User: An exposed phenylalanine juts from a helix of my target, a response regulator from Bacteroidota. How does my minibinder meet it?

Target: MNKRTKILIVDDDPRNIFALSYALKVKGYDVLSCTTAQQGMEFLIQTPSIGILLLDMMMPEIDGFEMMEMIREQGLERTVGVIAVTARTMAGDRQRCLDSGVDGFVSKPIDLEVLLAEIERLLSTDGKQVE

Starting binder: QLRKFSKEEVKEFIKEFKEHHPEFDKEMFKQMLKAIRDGNKDEALEVMREYAEDDEDDDEYEEQFFKHYVIVLMILYEQNDGDEEFFLYLWELQ

In silico complex, binder last:
Amino acid sequence: MNKRTKILIVDDDPRNIFALSYALKVKGYDVLSCTTAQQGMEFLIQTPSIGILLLDMMMPEIDGFEMMEMIREQGLERTVGVIAVTARTMAGDRQRCLDSGVDGFVSKPIDLEVLLAEIERLLSTDGKQVE
Amino acid sequence: QLRKFSKEEVKEFIKEFKEHHPEFDKEMFKQMLKAIRDGNKDEALEVMREYAEDDEDDDEYEEQFFKHYVIVLMILYEQNDGDEEFFLYLWELQ
């Protein structure tokens, strides 16, 4: 049985990637990362063991909303649990993220305990269950 | 459950930390390790805040990095039996 327990981080800021990657690694997660949605899509297509995507919704060129559309076009929306990450802004930003089809939401600045809880919720439901 | 880092993985973390924070020096790193040894997370965060100085623009984002770094360092420090000299050696090696 293949386990989809790898976490992919897509965020255009390398410092975000560095800090979060190591925090998750010490917590026992296997982590991949990249700085563009295009690279993220290549990872998702080539690496079926990725079960969680931490997606920065506000990226230059191809943003997280556009990446969610790409995920849907590739038929991947049921194979990976997506946690949207975005800066705290207007109340409508949360609803816009949910409308894009993400499975979870965490605002910046990221509280690690909140993020871990979202990851474990999605992994416990196998990222495919609706609960 | 926490994953135990190999010594090579610890070395890589320190190398990457220095690459992302080139003005953070050995003395600040020593202060952070001492705060972690004493179990004082707030003091360790304060070392990072003093380093961040007064870019002053968006300290909220740097605050989250600092919390994550302190968490990682606390875990790695414990995994290596609180061996401060090992961490200082790796710092100088980079």

Reply: The structures and outcomes here are all computed, with none measured. That ring, target F18, is flanked by binder F13, E16, F17 and H20 from helix 1 and Y69 from helix 4. Helix 4 also lies across target A19, A23 and I110, while the binder's N-terminal loop reaches target K25, V26 and K27.

User: Taking that binder as the baseline, tell me what H21->Y/K67->R does to affinity.

Reply: It lowers predicted affinity sharply. Loop residue Y21 reaches target R15 and binder E62 gains a salt bridge to it, but binder I71 loses target L112. Position 67 makes no lasting contact either way. These changes don't readily explain so large a drop.

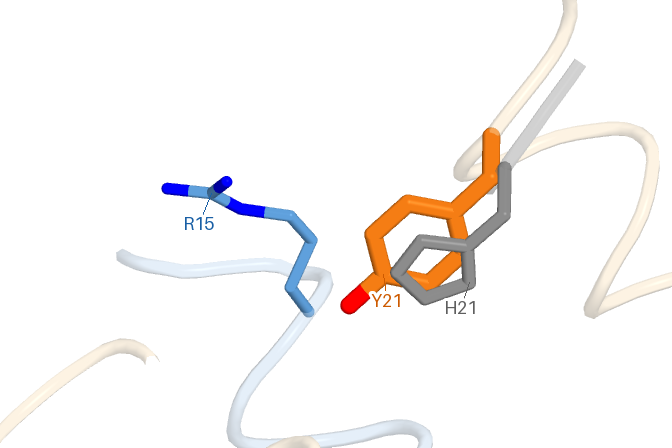
H21->Y beside target R15, with the old side chain gray, the new one orange and the target's residues blue. Here and below, any dashes link polar atoms that lie close in one sampled model; some don't hold up in repeat predictions, and the text doesn't count them.

User: Is E16->Q/Q64->E/H68->N worth pursuing for binding?

Reply: No, it is predicted to bind far worse. Binder Q16 keeps its hydrogen bond to target Y22 but packs less against it. On helix 4, positions 64 and 68 both lose hydrogen bonds to target I110's backbone. Glutamate cannot donate one and asparagine may fall short, which could contribute.

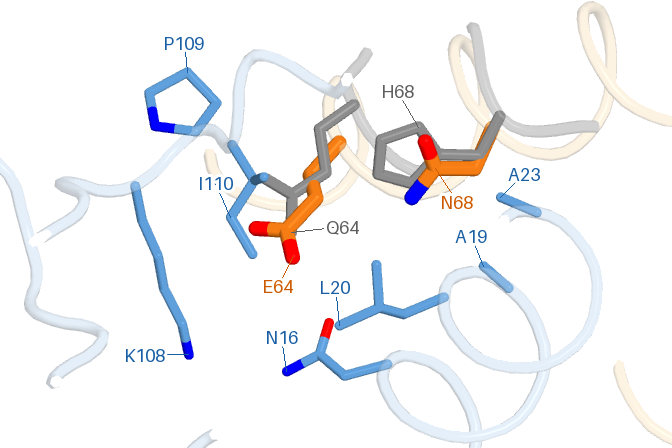
Q64->E/H68->N near target A19, A23, P109 and I110.

User: Evaluate the effect of E12->Q/Y69->L on affinity.

Reply: There is no discernible predicted effect. Binder L69 covers target F18 and A19 as tyrosine does, so an aromatic ring seems dispensable there. Position 12, on helix 1, still just grazes target Y22, and binder I71 loses target L112. The baseline stays.

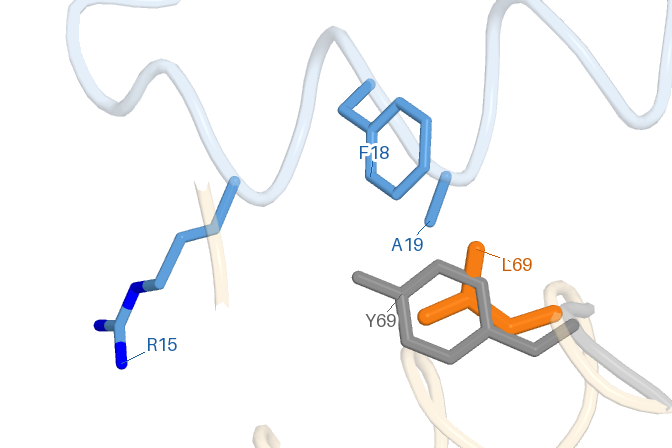
Y69->L beside target F18 and A19.

User: What does R3->E/F5->N/E12->V do?

Reply: It greatly lowers predicted affinity, leaving no reliable bound structure. In the baseline, binder R3 bonds backbone to backbone with target V26, and binder F5 rests on target Y22, K25 and V26. Small, polar asparagine plausibly suits that greasy patch poorly, though the swaps can't be separated.

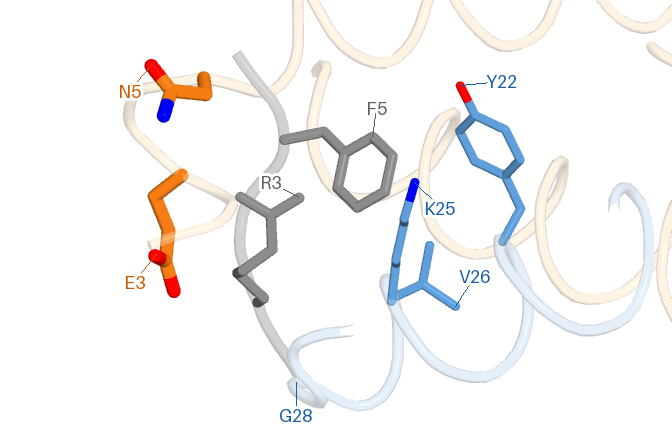
R3->E/F5->N, laid onto the baseline pose, near target Y22, K25 and V26.

User: Is Y69->W/L76->I worth pursuing?

Reply: No, modelled binding is worse. Binder W69 leaves target F18 and only brushes A19, perhaps because it is too bulky to sit as tyrosine does. Position 76, also on helix 4, remains marginal to target V26. A new hydrogen bond from binder R3 to target K25's backbone doesn't compensate.

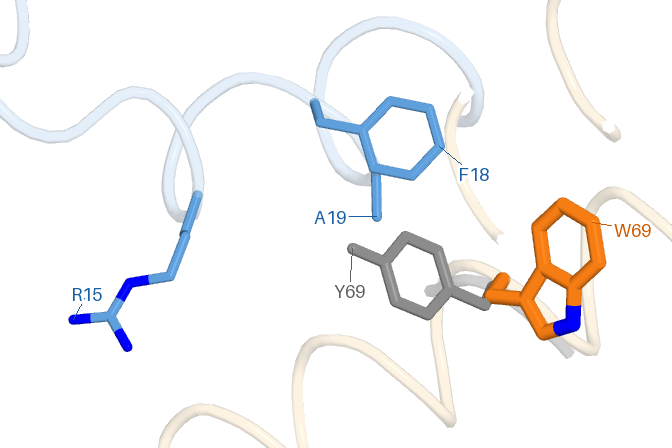
Y69->W near target F18 and A19.

User: Evaluate E12->Q/Y69->H/I71->L.

Reply: Predicted affinity decreases steeply, although binder E62 gains a salt bridge with target R15. Binder Q12 remains peripheral and L71 largely withdraws from target L112. Binder H69 still meets target F18 and A19, but may be too polar for that hydrophobic spot.

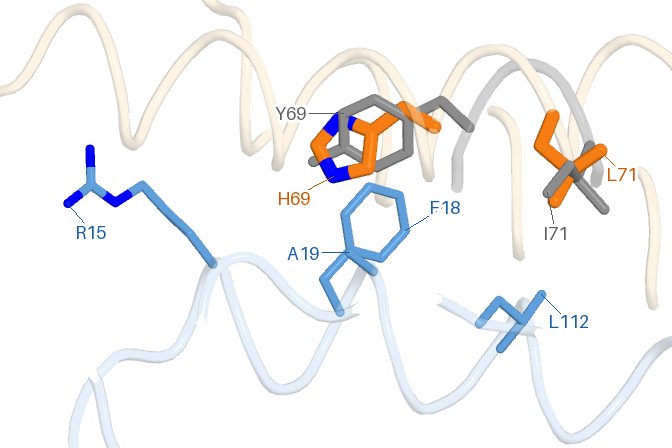
Y69->H/I71->L near target F18, A19 and L112.

User: Tell me what R3->I/F13->L does.

Reply: It lowers predicted affinity a great deal, and no trustworthy pose emerges. Binder F13 normally contacts both target rings, F18 and Y22, and leucine offers them less surface. The loop swap could matter too.

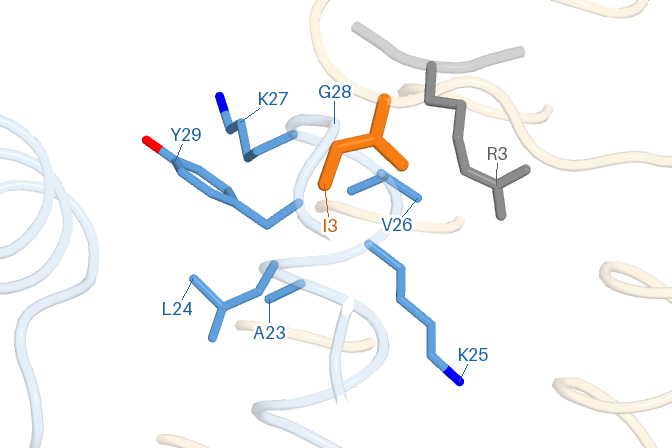
R3->I, laid onto the baseline pose, near target K25, V26 and G28.

User: Is R3->L/F13->M worth pursuing?

Reply: No, it is expected to bind far worse, again with uncertain placement. Flexible methionine may be a poor stand-in for a flat ring against target F18 and Y22, but the binder also loses R3 from beside target V26.

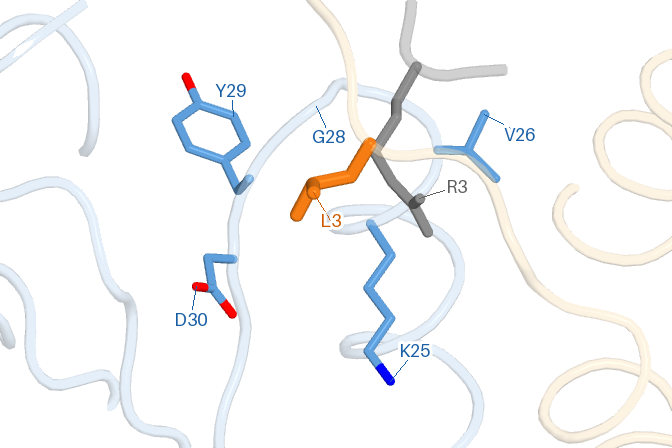
R3->L near target K25, V26 and G28.

User: Evaluate F13->R/E16->Q.

Reply: Computed affinity decreases heavily, without a dependable complex. Both binder positions normally face target F18 and Y22, and burying arginine's charge there is probably costly. Binder R3 is intact in this trial, so helix 1 swaps alone can upset the model.

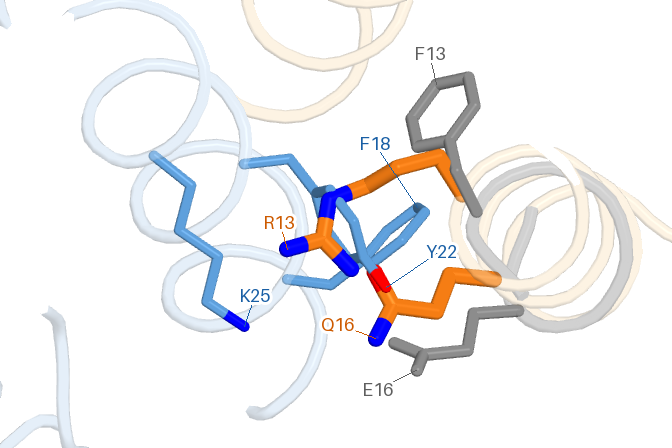
F13->R/E16->Q, laid onto the baseline pose, near target F18 and Y22.

User: What does L2->N/E12->Q/Y61->E do?

Reply: It raises predicted affinity, and all three swaps enter the baseline. Binder L2 merely leans on target K27, whereas N2 hydrogen-bonds to it, a sensible pairing for an exposed lysine. Binder R3 adds a hydrogen bond to target K25's backbone. Binder Q12 stays peripheral and E61, on helix 4, has no persistent contact. The loop is a plausible source of the gain, though no trial isolates it.

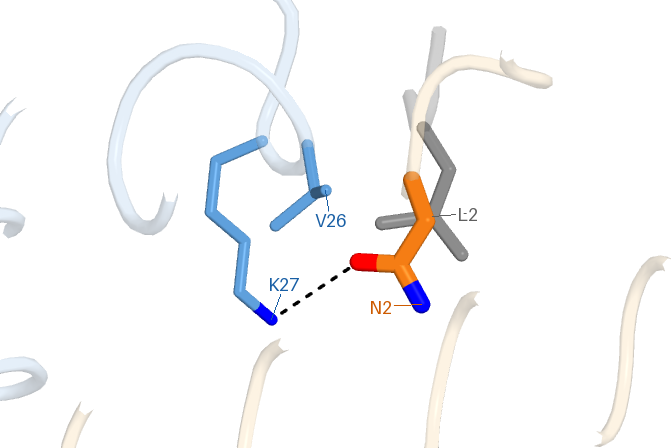
L2->N beside target V26 and K27.

User: Is R3->E/F17->M worth pursuing?

Reply: No, predicted binding is far worse. Binder R3 bonds to the backbones of target K25 and V26 and lies against G28, while E3 only skims them. A negative charge probably suits the carbonyls at this helix end poorly. Binder M17 still reaches target F18, and binder H68 gains target L20.

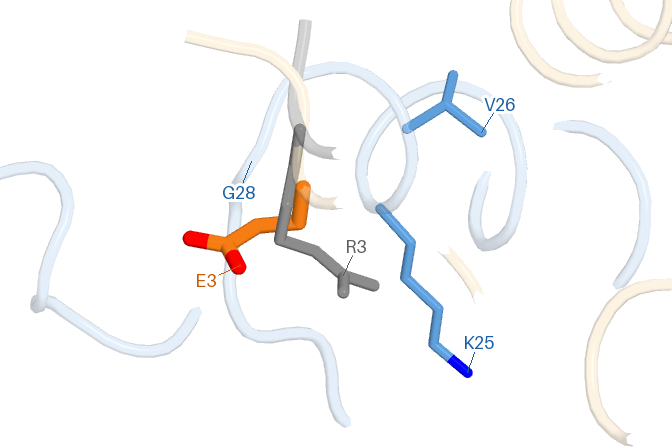
R3->E near target K25, V26 and G28.

User: Evaluate F5->Y/F13->N/Y69->V.

Reply: Predicted affinity decreases drastically, and the binder has no convincing position. The swaps alter its cover over target V26, Y22 and F18 all at once, adding polarity at 5 and 13 and shrinking 69. Any of them might be responsible.

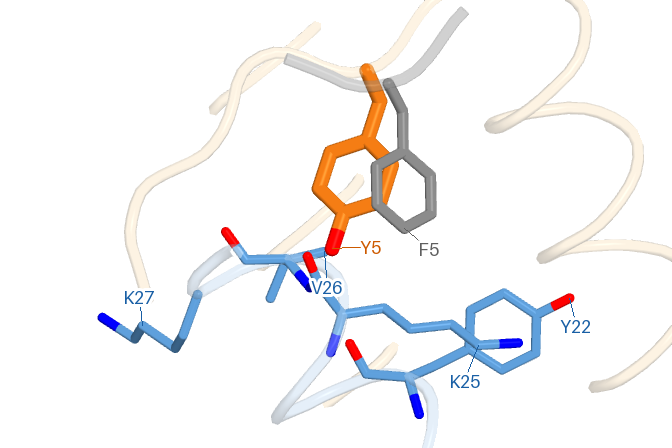
F5->Y, laid onto the baseline pose, near target Y22, K25 and V26.

User: Tell me what H68->L/V72->I does.

Reply: It raises predicted affinity, and both swaps join the baseline. Binder L68 gives up histidine's contact with target A23 and hydrogen bond to I110, settling among target A19, L20 and L112. Binder I72 keeps target Y22 and A23 but leaves V26. Binder Q64 gains a hydrogen bond to target N16 and contact with K108. A better hydrophobic fit along helix 4 may outweigh the lost bond.

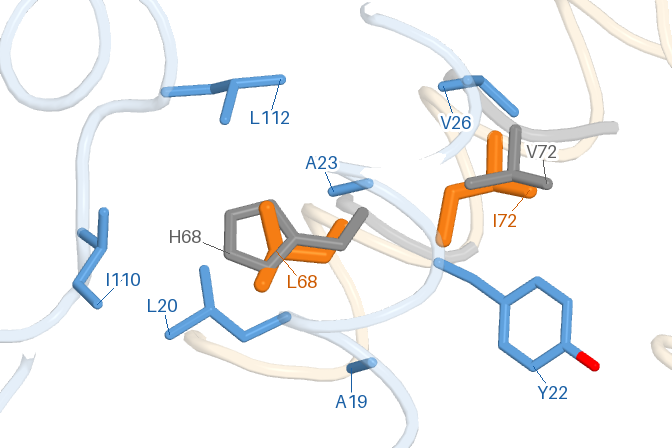
H68->L/V72->I among target A19, L20, Y22, A23 and L112.

User: Is F5->M/H21->Y worth pursuing?

Reply: No, it is modelled to bind worse. Binder M5 retains target Y22, K25 and V26, and position 21 now touches target R15 as either residue. The visible losses lie elsewhere, and their cause is unclear: binder Q64 leaves target K108, and binder L68 leaves target L20.

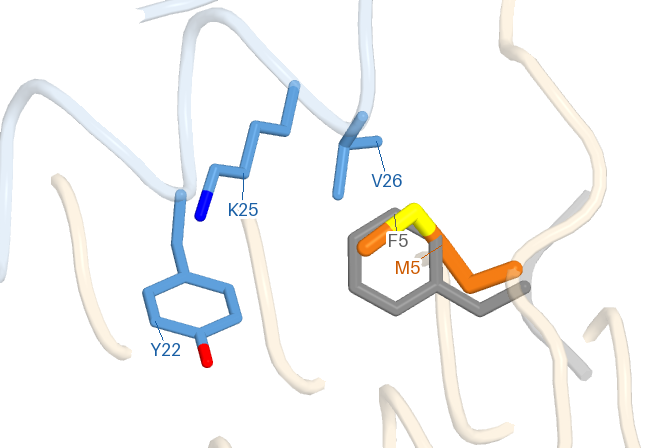
F5->M against target Y22, K25 and V26.

User: Evaluate F5->Y/Q12->L/F17->L.

Reply: Expected affinity decreases sharply, with no credible pose. Binder Q12 hardly meets the target, so suspicion falls on the added hydroxyl near target V26 or the ring removed from beside target F18.

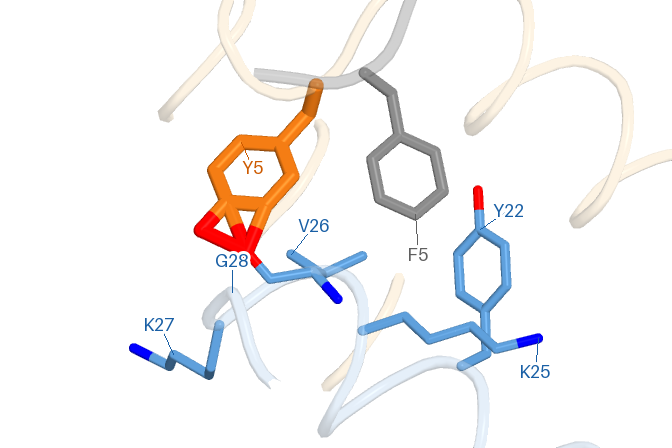
F5->Y near target Y22, K25 and V26.

User: What does E50->N/E62->L/F65->P do?

Reply: It leaves predicted affinity about unchanged, so the baseline stands. On helix 4, P65 mostly releases target R15 while L62 takes it up, perhaps compensating. Binder H20 gains a backbone hydrogen bond to target R15, and binder Q64 loses its bond to target N16. Position 50, on helix 3, stays out of contact.

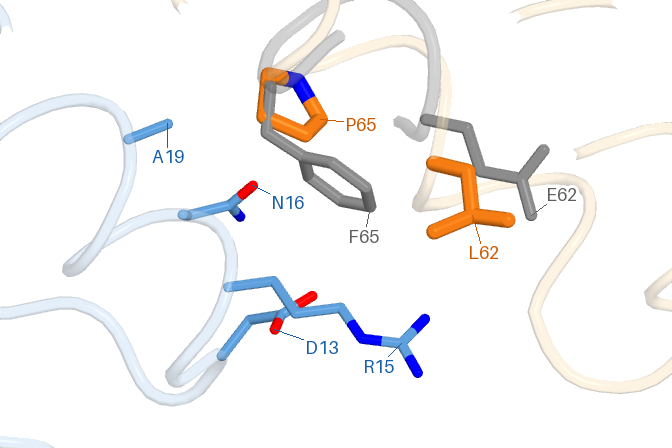
E62->L/F65->P near target R15, N16 and A19.

User: Is E56->G/M74->E worth pursuing?

Reply: Not for binding, which is predicted to be much the same. Neither loop position 56 nor helix 4 position 74 holds the target, before or after. A new salt bridge between binder E60 and target R88 brings no evident benefit.

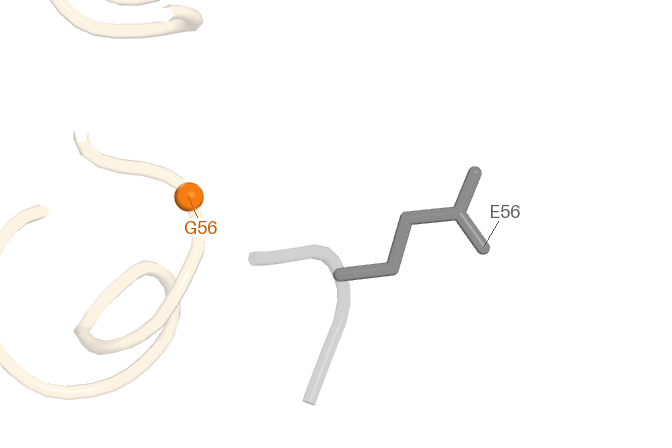
E56->G, with the old binder laid onto the new pose and no target residue close enough to draw.

User: Evaluate F13->L/Y69->I.

Reply: Predicted affinity decreases greatly. Binder L13 still touches target F18 and Y22, and I69 still touches target F18 and A19. Binder E61 even gains a salt bridge to target K108, and binder E63 reaches target P109. The contacts don't explain the drop, though smaller side chains may enclose target F18 less snugly.

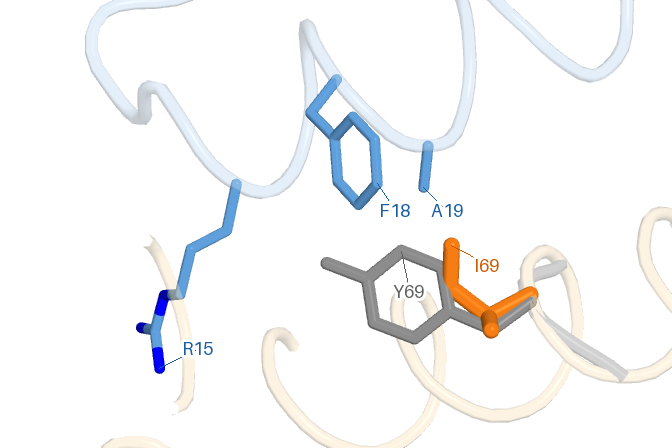
Y69->I beside target F18 and A19.

User: Tell me what Q1->S/M74->E does.

Reply: It leaves computed affinity essentially unchanged. The binder's first residue only brushes target K27 in either form, and position 74 stays off the interface. Neither swap is kept.

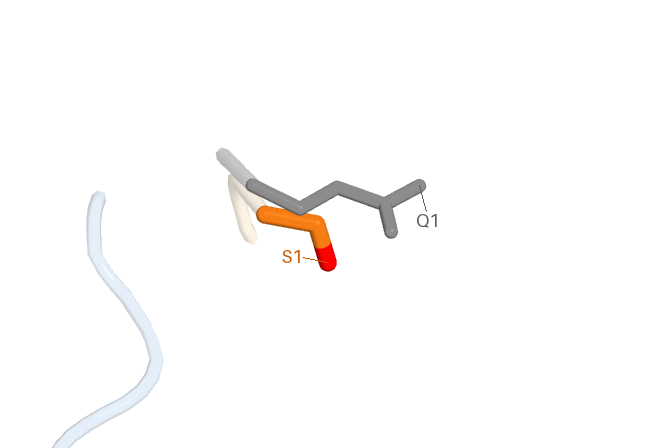
Q1->S, with no target residue close enough to draw.

User: Which design comes out best?

Reply: The one carrying L2->N/E12->Q/Y61->E/H68->L/V72->I. It is predicted to bind far better than the start, with a confidently modelled interface.

Its sequence: QNRKFSKEEVKQFIKEFKEHHPEFDKEMFKQMLKAIRDGNKDEALEVMREYAEDDEDDDEEEEQFFKLYVIILMILYEQNDGDEEFFLYLWELQ

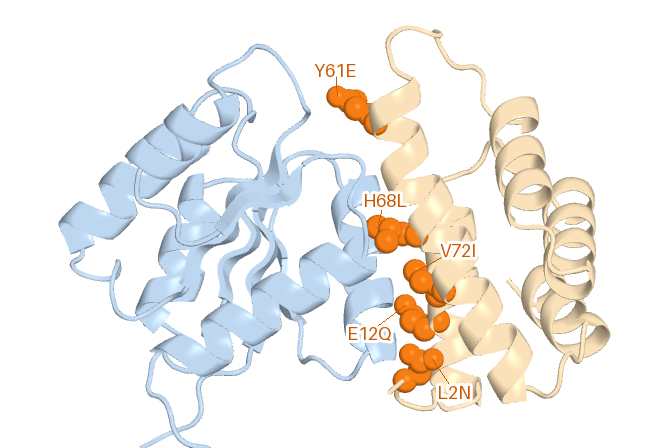
The final complex, with the target pale blue, the binder pale orange and the side chains that differ from the start as orange spheres.

User: So what does this target want from a binder?

Reply: The predictions favor hydrophobic cover over its exposed helix, edged with hydrogen bonds. Binder F13 and F17 meet target F18, with E16 bonding to target Y22 and tyrosine or leucine at binder position 69. Binder F5 covers target Y22, K25 and V26. On helix 4, aliphatic L68, I71 and I72 suit target A19, L20, A23 and L112, while Q64 bonds to target N16. In the loop, N2 pairs with target K27 and R3 holds the backbone at the helix end.

Every variant replacing binder R3, F5, F13 or F17 fares worse, though always with other swaps present. The predictions also argue against tryptophan or histidine at binder position 69, against losing the hydrogen-bond donor at 64, and against counting on peripheral salt bridges to make up for disturbed packing.